Our target is a BRCT domain-containing protein, or possibly one domain of it, from the bacterium Candidatus Nealsonbacteria CG08_land_8_20_14_0_20_38_20. The site spans helices and neighboring loops, mixing hydrophobic and charged side chains.

Here is the target: MIRNLKKLGLRFKSERQIPKRTFLKGKTFVFTGELAFITRQEAETKVRKLGGHPSSSVSKRTDFVIAGKNPGSKYKKAQKLGVKIISEQEFLNMISKESTGLMPISK

And here is the starting nanobody: QVQLVESGGGLVQAGGSLRLSCAASGITVGLLAAAWYRQDPGKQRALVARIKPDGSTRYDDSVKGRFTISRDNAKNTVHLQMNSLKPEDTAVYYCNAFFKARFRFYWGQGTQVTVSS

Co-folded model of the target and the binder:
Amino acid sequence: MIRNLKKLGLRFKSERQIPKRTFLKGKTFVFTGELAFITRQEAETKVRKLGGHPSSSVSKRTDFVIAGKNPGSKYKKAQKLGVKIISEQEFLNMISKESTGLMPISK
Amino acid sequence: QVQLVESGGGLVQAGGSLRLSCAASGITVGLLAAAWYRQDPGKQRALVARIKPDGSTRYDDSVKGRFTISRDNAKNTVHLQMNSLKPEDTAVYYCNAFFKARFRFYWGQGTQVTVSS
């Protein structure tokens, strides 16, 4: 059995070179309402994989509230606190595979 | 490569019906969460209807009971049946698809729907 540890290491480093893993570092996300394309759990898992923090409550330190259909009290709290509210589509565009390589955060 | 091509838009009188079609190539529509969005001039695109691979559907409240999204796996198409059309339904309608396994969106070019009063 030939051990190509350098080739496997280079391949692993290339495959593990994911500059997008910290794309959301330092950002806090709150989800409210029903999502159309993915589950809330899937969305929160993706946020964590990109270095962000999903939270169950809205505060002035929340960076984004993601509002689905029929959002509840978290939506109203975000409005009162002036926290940025975005749609599921805007969230998914932000973190889609095509956009995560560019580090774009559009206003 | 994946492509989505819309058809079936046009001019229709209020109270009338239209059927929009979205032909997919390069991917099987059964793998997609397919959707229709519409865009008023100067506004962002808004979700109208969505159908998941499991067949579950969701509608914007303003179109519930009037619009029906469906998928034809044999023809690899997605449709929007639009009944009881109102002038406020006038917009460019876009086919959209989300491939969850690759976390990727695809968009069509849009088709104009105009509802005259």

Residues are numbered sequentially along each chain, without an antibody scheme. Every structure and every change in binding here is computed, and none is measured. We compare each mutant with the current lead, the best design so far.

We begin with Tyr59Glu and Phe105Tyr together. Tyr59, in CDR2, hydrogen-bonds through its backbone to target Lys69, while Phe105, in CDR3, rests against target Phe37 and Leu92. Predicted affinity is about the same, so the starting design stays. Glu59 makes no lasting contact. Tyr105 leaves Phe37, lies against target Gln89, Leu92 and Asn93, and forms a backbone hydrogen bond with target Ser96. Gains and losses may cancel.

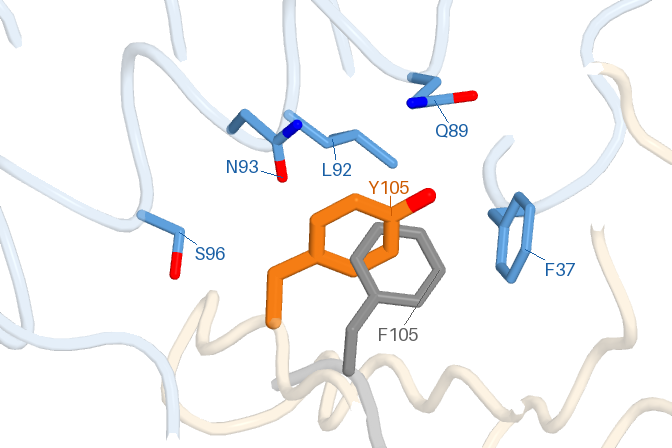
Phe105Tyr near target Phe37, Gln89, Leu92 and Asn93, with the old side chain gray, the new one orange and target residues blue. The close-ups each come from a single predicted structure, whose polar contacts are dashed; a bond that most other predictions lack is treated as absent in the text.

Next is Arg58Val, in CDR2. The arginine hydrogen-bonds to the backbone of target Glu34 and lies along target Ala36 and Lys69, close to the lysine's positive charge. This mutant is expected to be a weaker binder. It has no reliable pose, but valine is plausibly too short to cover that loop surface.

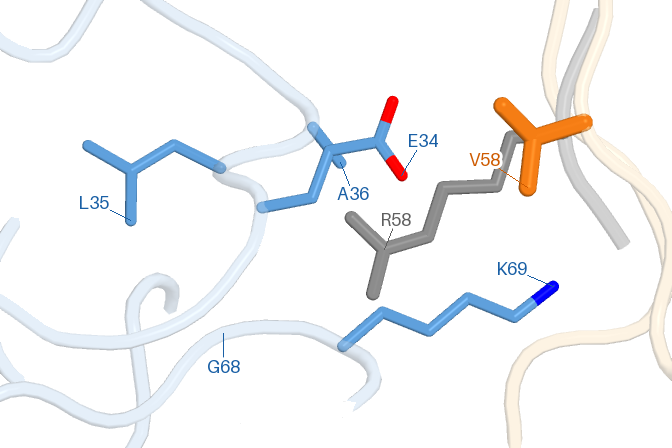
Arg58Val beside target Glu34, Ala36 and Lys69.

Ala33Lys lengthens a CDR1 residue that touches target Phe37. The predicted effect is negative. Lys33 hydrogen-bonds to the backbone of target Ala36 and Phe37, but the pose shifts. Although binder Phe105 reaches target Asn93, binder Ala35 and Arg50 lose Phe37, and Arg50 loses its bond to Ala36. There seems to be little room for a long side chain here.

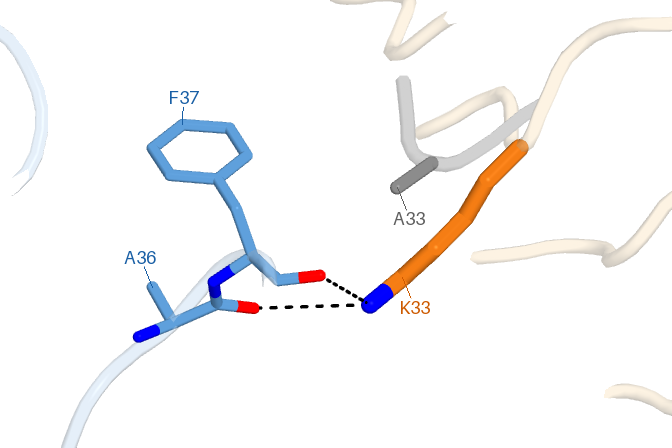
Ala33Lys beside target Ala36 and Phe37.

In CDR3, Phe98 sits against target Phe37 and Ile38, and we try Phe98Val. Predicted affinity is far lower. No dependable pose emerges; presumably valine cannot fill the space of the ring.

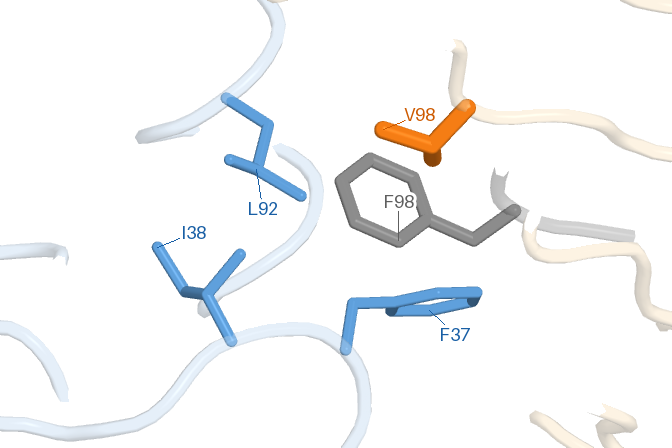
Phe98Val near target Phe37, Ile38 and Leu92.

Phe98Met offers the same target pair a longer, flexible side chain. It is predicted to destabilize the complex severely. The pose is again uncertain, and it appears that length cannot replace a flat aromatic face.

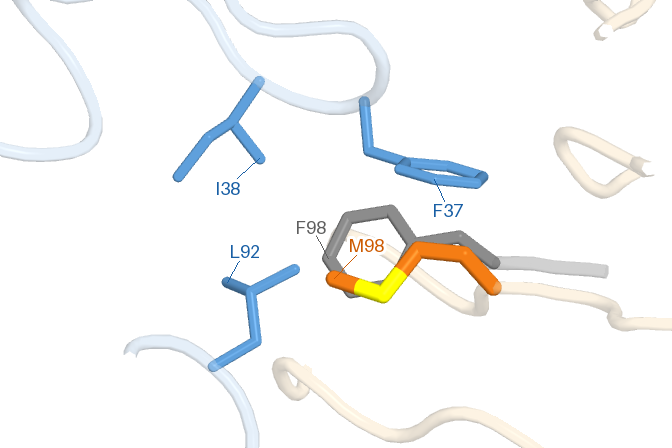
Phe98Met near target Phe37, Ile38 and Leu92.

With Phe98Ile, a branched side chain replaces that ring. We expect a much weaker binder. The model cannot place it confidently, and the result suggests that hydrophobicity alone is insufficient here.

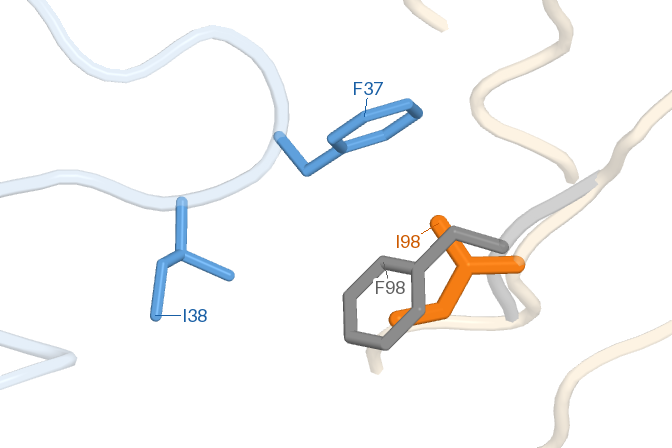
Phe98Ile, laid onto the earlier design's pose, near target Phe37 and Ile38.

Now take Phe105Tyr alone, adding a hydroxyl to the ring that meets target Phe37 and Leu92. The predicted effect is neutral, and the current lead stands. Tyr105 makes the same contacts as in the double mutant, while binder Arg58 moves away from target Lys69. This looks like an even trade, which also suggests that Tyr59Glu matters little.

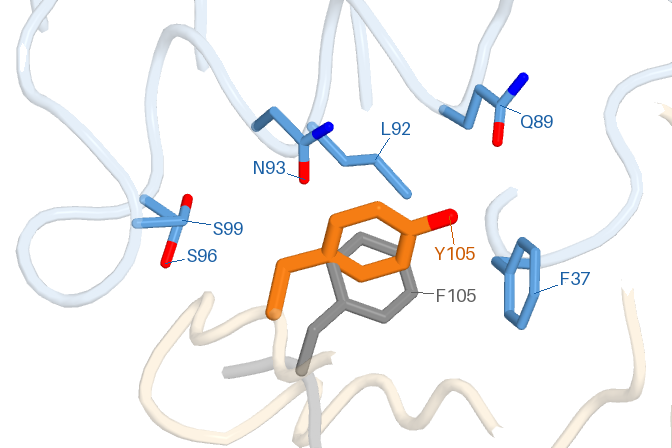
Phe105Tyr among target Phe37, Gln89, Leu92, Asn93 and Ser96.

Arg58Met returns us to the arginine beside target Glu34, Ala36 and Lys69. Predicted affinity is higher, and this becomes the current lead. Met58 gives up the hydrogen bond but lies against the same residues. It probably removes repulsion with Lys69 while keeping the reach that valine lacks.

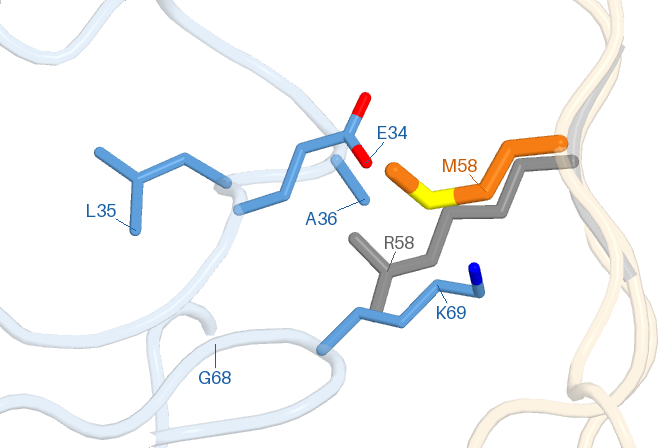
Arg58Met beside target Glu34, Ala36 and Lys69.

Arg50Leu changes a CDR2 residue that hydrogen-bonds to the backbone of target Ala36 and leans on target Phe37. The substitution is predicted to destabilize the complex. Leu50 touches both but cannot make the bond, and binder Ala35 loses Phe37. That bond may help seat the target loop.

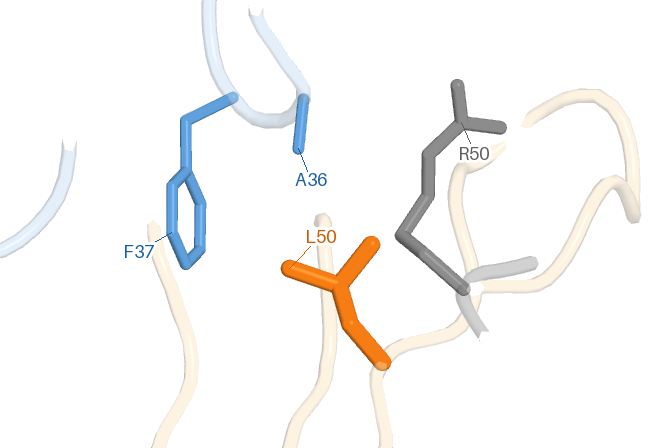
Arg50Leu beside target Ala36 and Phe37.

Nearby, Lys52 only grazes target Ala36 and Phe37, and the substitution is Lys52Trp. The mutant is expected to bind more weakly. Trp52 merely brushes Ala36, and the pose moves: binder Ala35 and Tyr37 lose target Phe37, and binder Arg50 loses its hydrogen bond. The bulky ring may dislodge the loop.

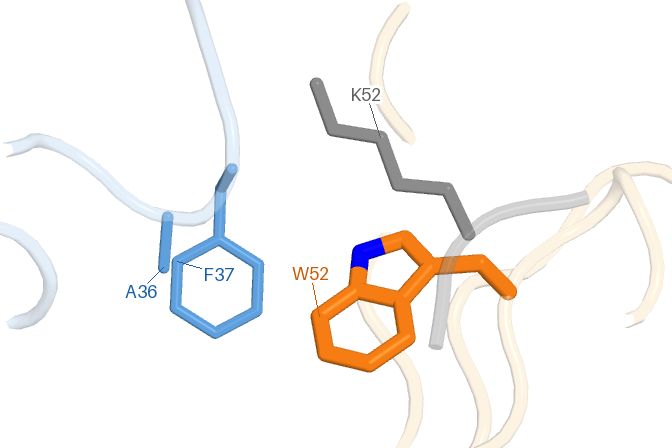
Lys52Trp near target Ala36 and Phe37.

Then come Phe98Leu and Phe105Ser together. In the current lead both rings touch target Phe37 and Leu92, with Phe98 also on target Ile38 and Phe105 on target Gln89. The predicted effect is strongly negative. There is no trustworthy pose. Removing both rings probably strips the hydrophobic core of the interface, though we cannot apportion the loss.

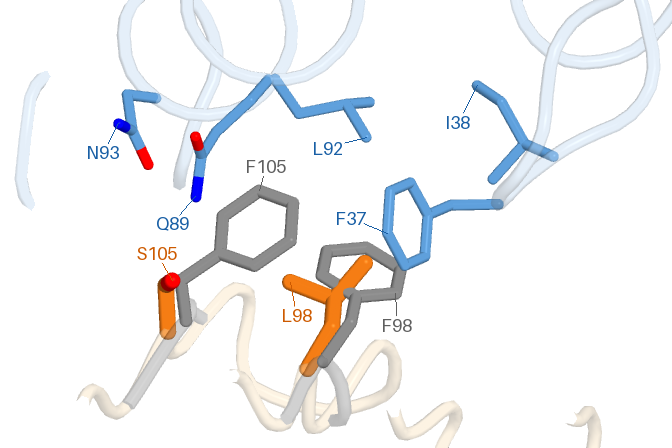
Phe98Leu and Phe105Ser, laid onto the earlier design's pose, near target Phe37, Ile38, Gln89 and Leu92.

Val29Ile adds a carbon to a CDR1 residue with no persistent target contact. This mutant is expected to be a stronger binder, and we carry it forward. Ile29 makes no steady contact either, so the interface does not explain the gain.

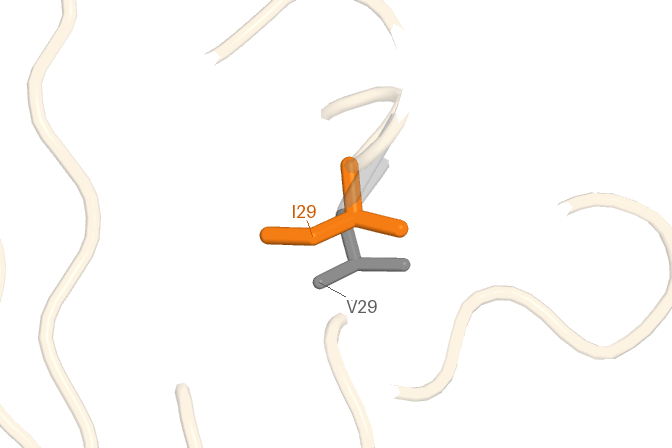
Val29Ile, with no target residue close enough to draw.

Arg50His puts a ring in place of the arginine that holds target Ala36 and Phe37. Predicted affinity is much lower. With no reliable pose, we can only infer that histidine is too short to reproduce the backbone bond.

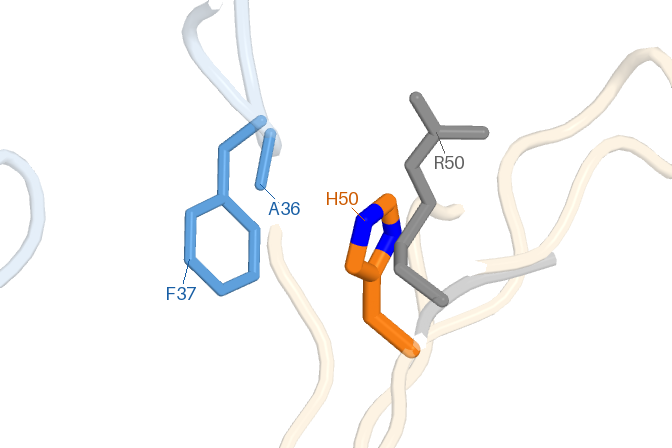
Arg50His near target Ala36 and Phe37.

Arg50Asp reverses the charge facing those same target residues. It is predicted to destabilize the complex greatly. The pose is unresolved, but aspartate is short and cannot donate a hydrogen bond, so it presumably fails where leucine and histidine do.

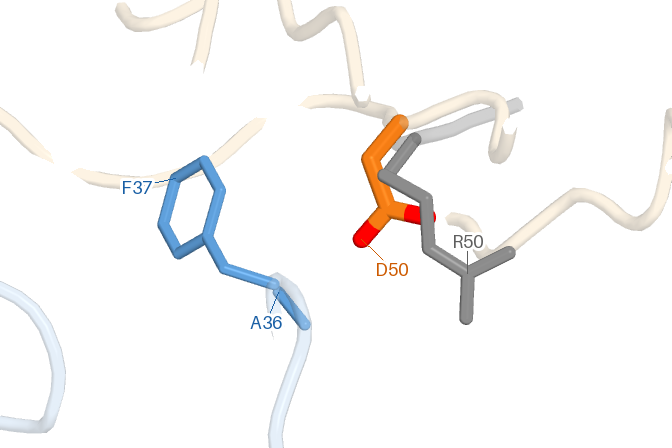
Arg50Asp near target Ala36 and Phe37.

Phe99Asp and Phe103Ile come together in CDR3. Phe99 has no stable target contact, while Phe103 lies on target Lys46, Leu92, Ile95 and Ser96. The predicted effect is positive, and both substitutions enter the current lead. Asp99 stays clear of the target, and Ile103 keeps the same partners. This patch apparently needs no ring, but the contacts do not tell us which substitution helps, or why.

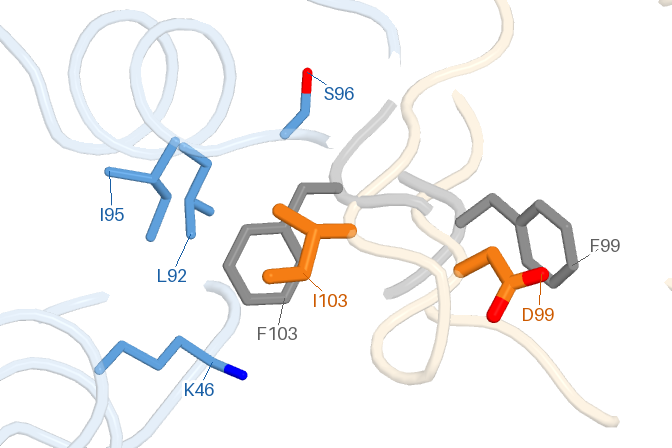
Phe99Asp and Phe103Ile, with target Lys46, Leu92, Ile95 and Ser96.

Consider Met58Trp with Lys100Ile. Met58 covers target Glu34, Ala36 and Lys69; Lys100, in CDR3, touches target Ile38 and forms a salt bridge with target Glu42. We expect a far weaker binder. Trp58 loses Glu34, and Ile100, without the bridge, only skims target Phe37 and Ile38. In the framework, Tyr37 gains a hydrogen bond to target Gln89 and Leu47 meets target Phe37, while Gln44 loses its bond to target Glu90. The missing charge pair, the added bulk or both could be responsible.

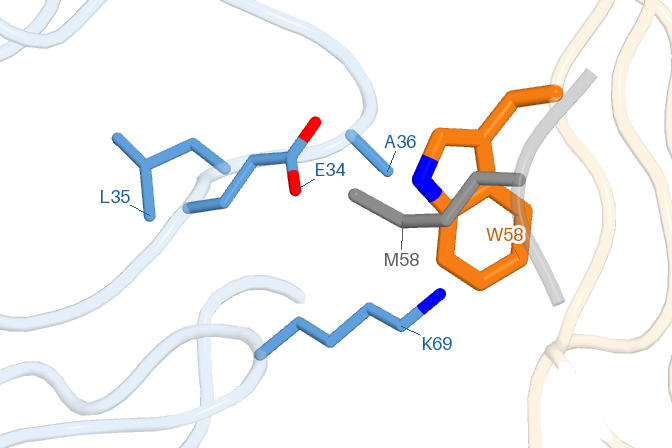
Met58Trp beside target Glu34, Ala36 and Lys69.

Arg50Leu with Met58Leu alters both the residue on target Ala36 and Phe37 and its neighbor on target Glu34, Ala36 and Lys69. Predicted affinity is far lower. Leu50 again touches its partners without the hydrogen bond, and Leu58 retains only Ala36. Binder Ala35 loses target Phe37, and binder Gln44 loses target Glu90. Arg50Leu is already unfavorable alone in an earlier lead, and the shorter reach at 58 may add to that.

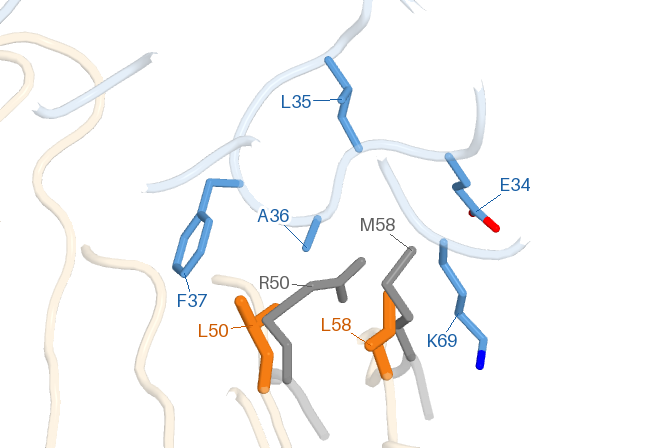
Arg50Leu and Met58Leu near target Glu34, Ala36, Phe37 and Lys69.

We revisit Phe98Met in the current lead, where the ring contacts target Phe37, Ile38 and Leu92. The predicted effect is strongly negative. This time there is a pose: Met98 keeps Phe37 and Leu92 but loses Ile38, while binder Tyr37 picks up target Gln89. The broad ring seems necessary to span the whole patch.

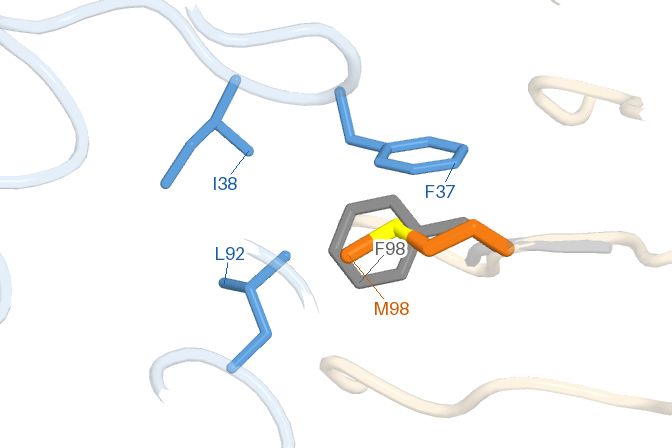
Phe98Met among target Phe37, Ile38 and Leu92.

Ile103Glu places a charge where isoleucine meets target Lys46, Leu92, Ile95 and Ser96. This is predicted to destabilize the complex. Glu103 forms a salt bridge with Lys46 and touches target Lys97, but leaves the other partners. The charge pair probably fails to repay the lost hydrophobic contact.

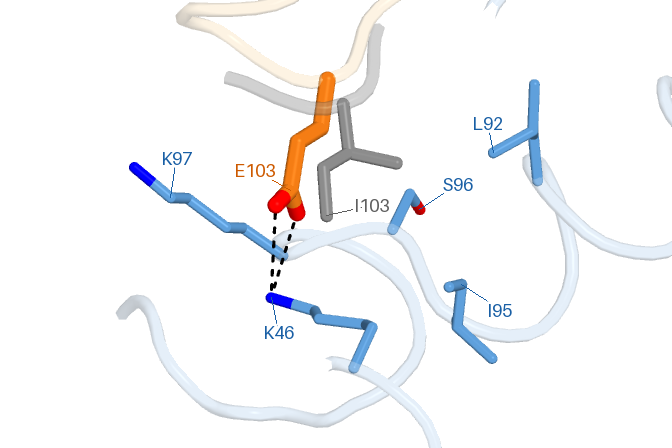
Ile103Glu near target Lys46, Leu92, Ile95 and Lys97.

The best design overall carries Val29Ile, Arg58Met, Phe99Asp and Phe103Ile. Its modelled interface is confident, and it is expected to be a much stronger binder than the start.

Its sequence is: QVQLVESGGGLVQAGGSLRLSCAASGITIGLLAAAWYRQDPGKQRALVARIKPDGSTMYDDSVKGRFTISRDNAKNTVHLQMNSLKPEDTAVYYCNAFDKARIRFYWGQGTQVTVSS

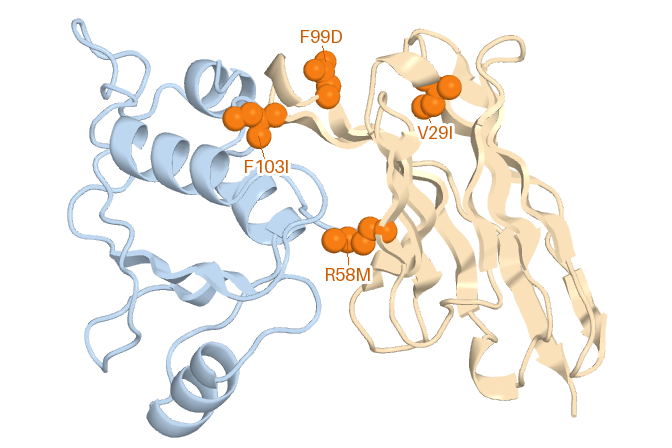
The final complex, with the target pale blue, the binder pale orange and the substituted side chains as orange spheres.

So what does this target want? The predictions favor enclosing its Phe37 with the binder's small Ala33 and Ala35 and aromatic Tyr37, Phe98 and Phe105. Position 98 needs its ring, whereas 105 tolerates tyrosine. They favor arginine at binder position 50, reaching the backbone of target Ala36; a long, unbranched, neutral side chain at 58, beside target Lys69; and a hydrophobic one at 103, against target Leu92 and Ile95.

Around that core, the best model keeps salt bridges from binder Lys100 to target Glu42 and from binder Asp61 to target Lys69, though neither is tested alone. The predictions argue against bulk at binder positions 33 and 52, shorter side chains at 50, aliphatic ones at 98, and trading hydrophobic contact for a salt bridge at 103.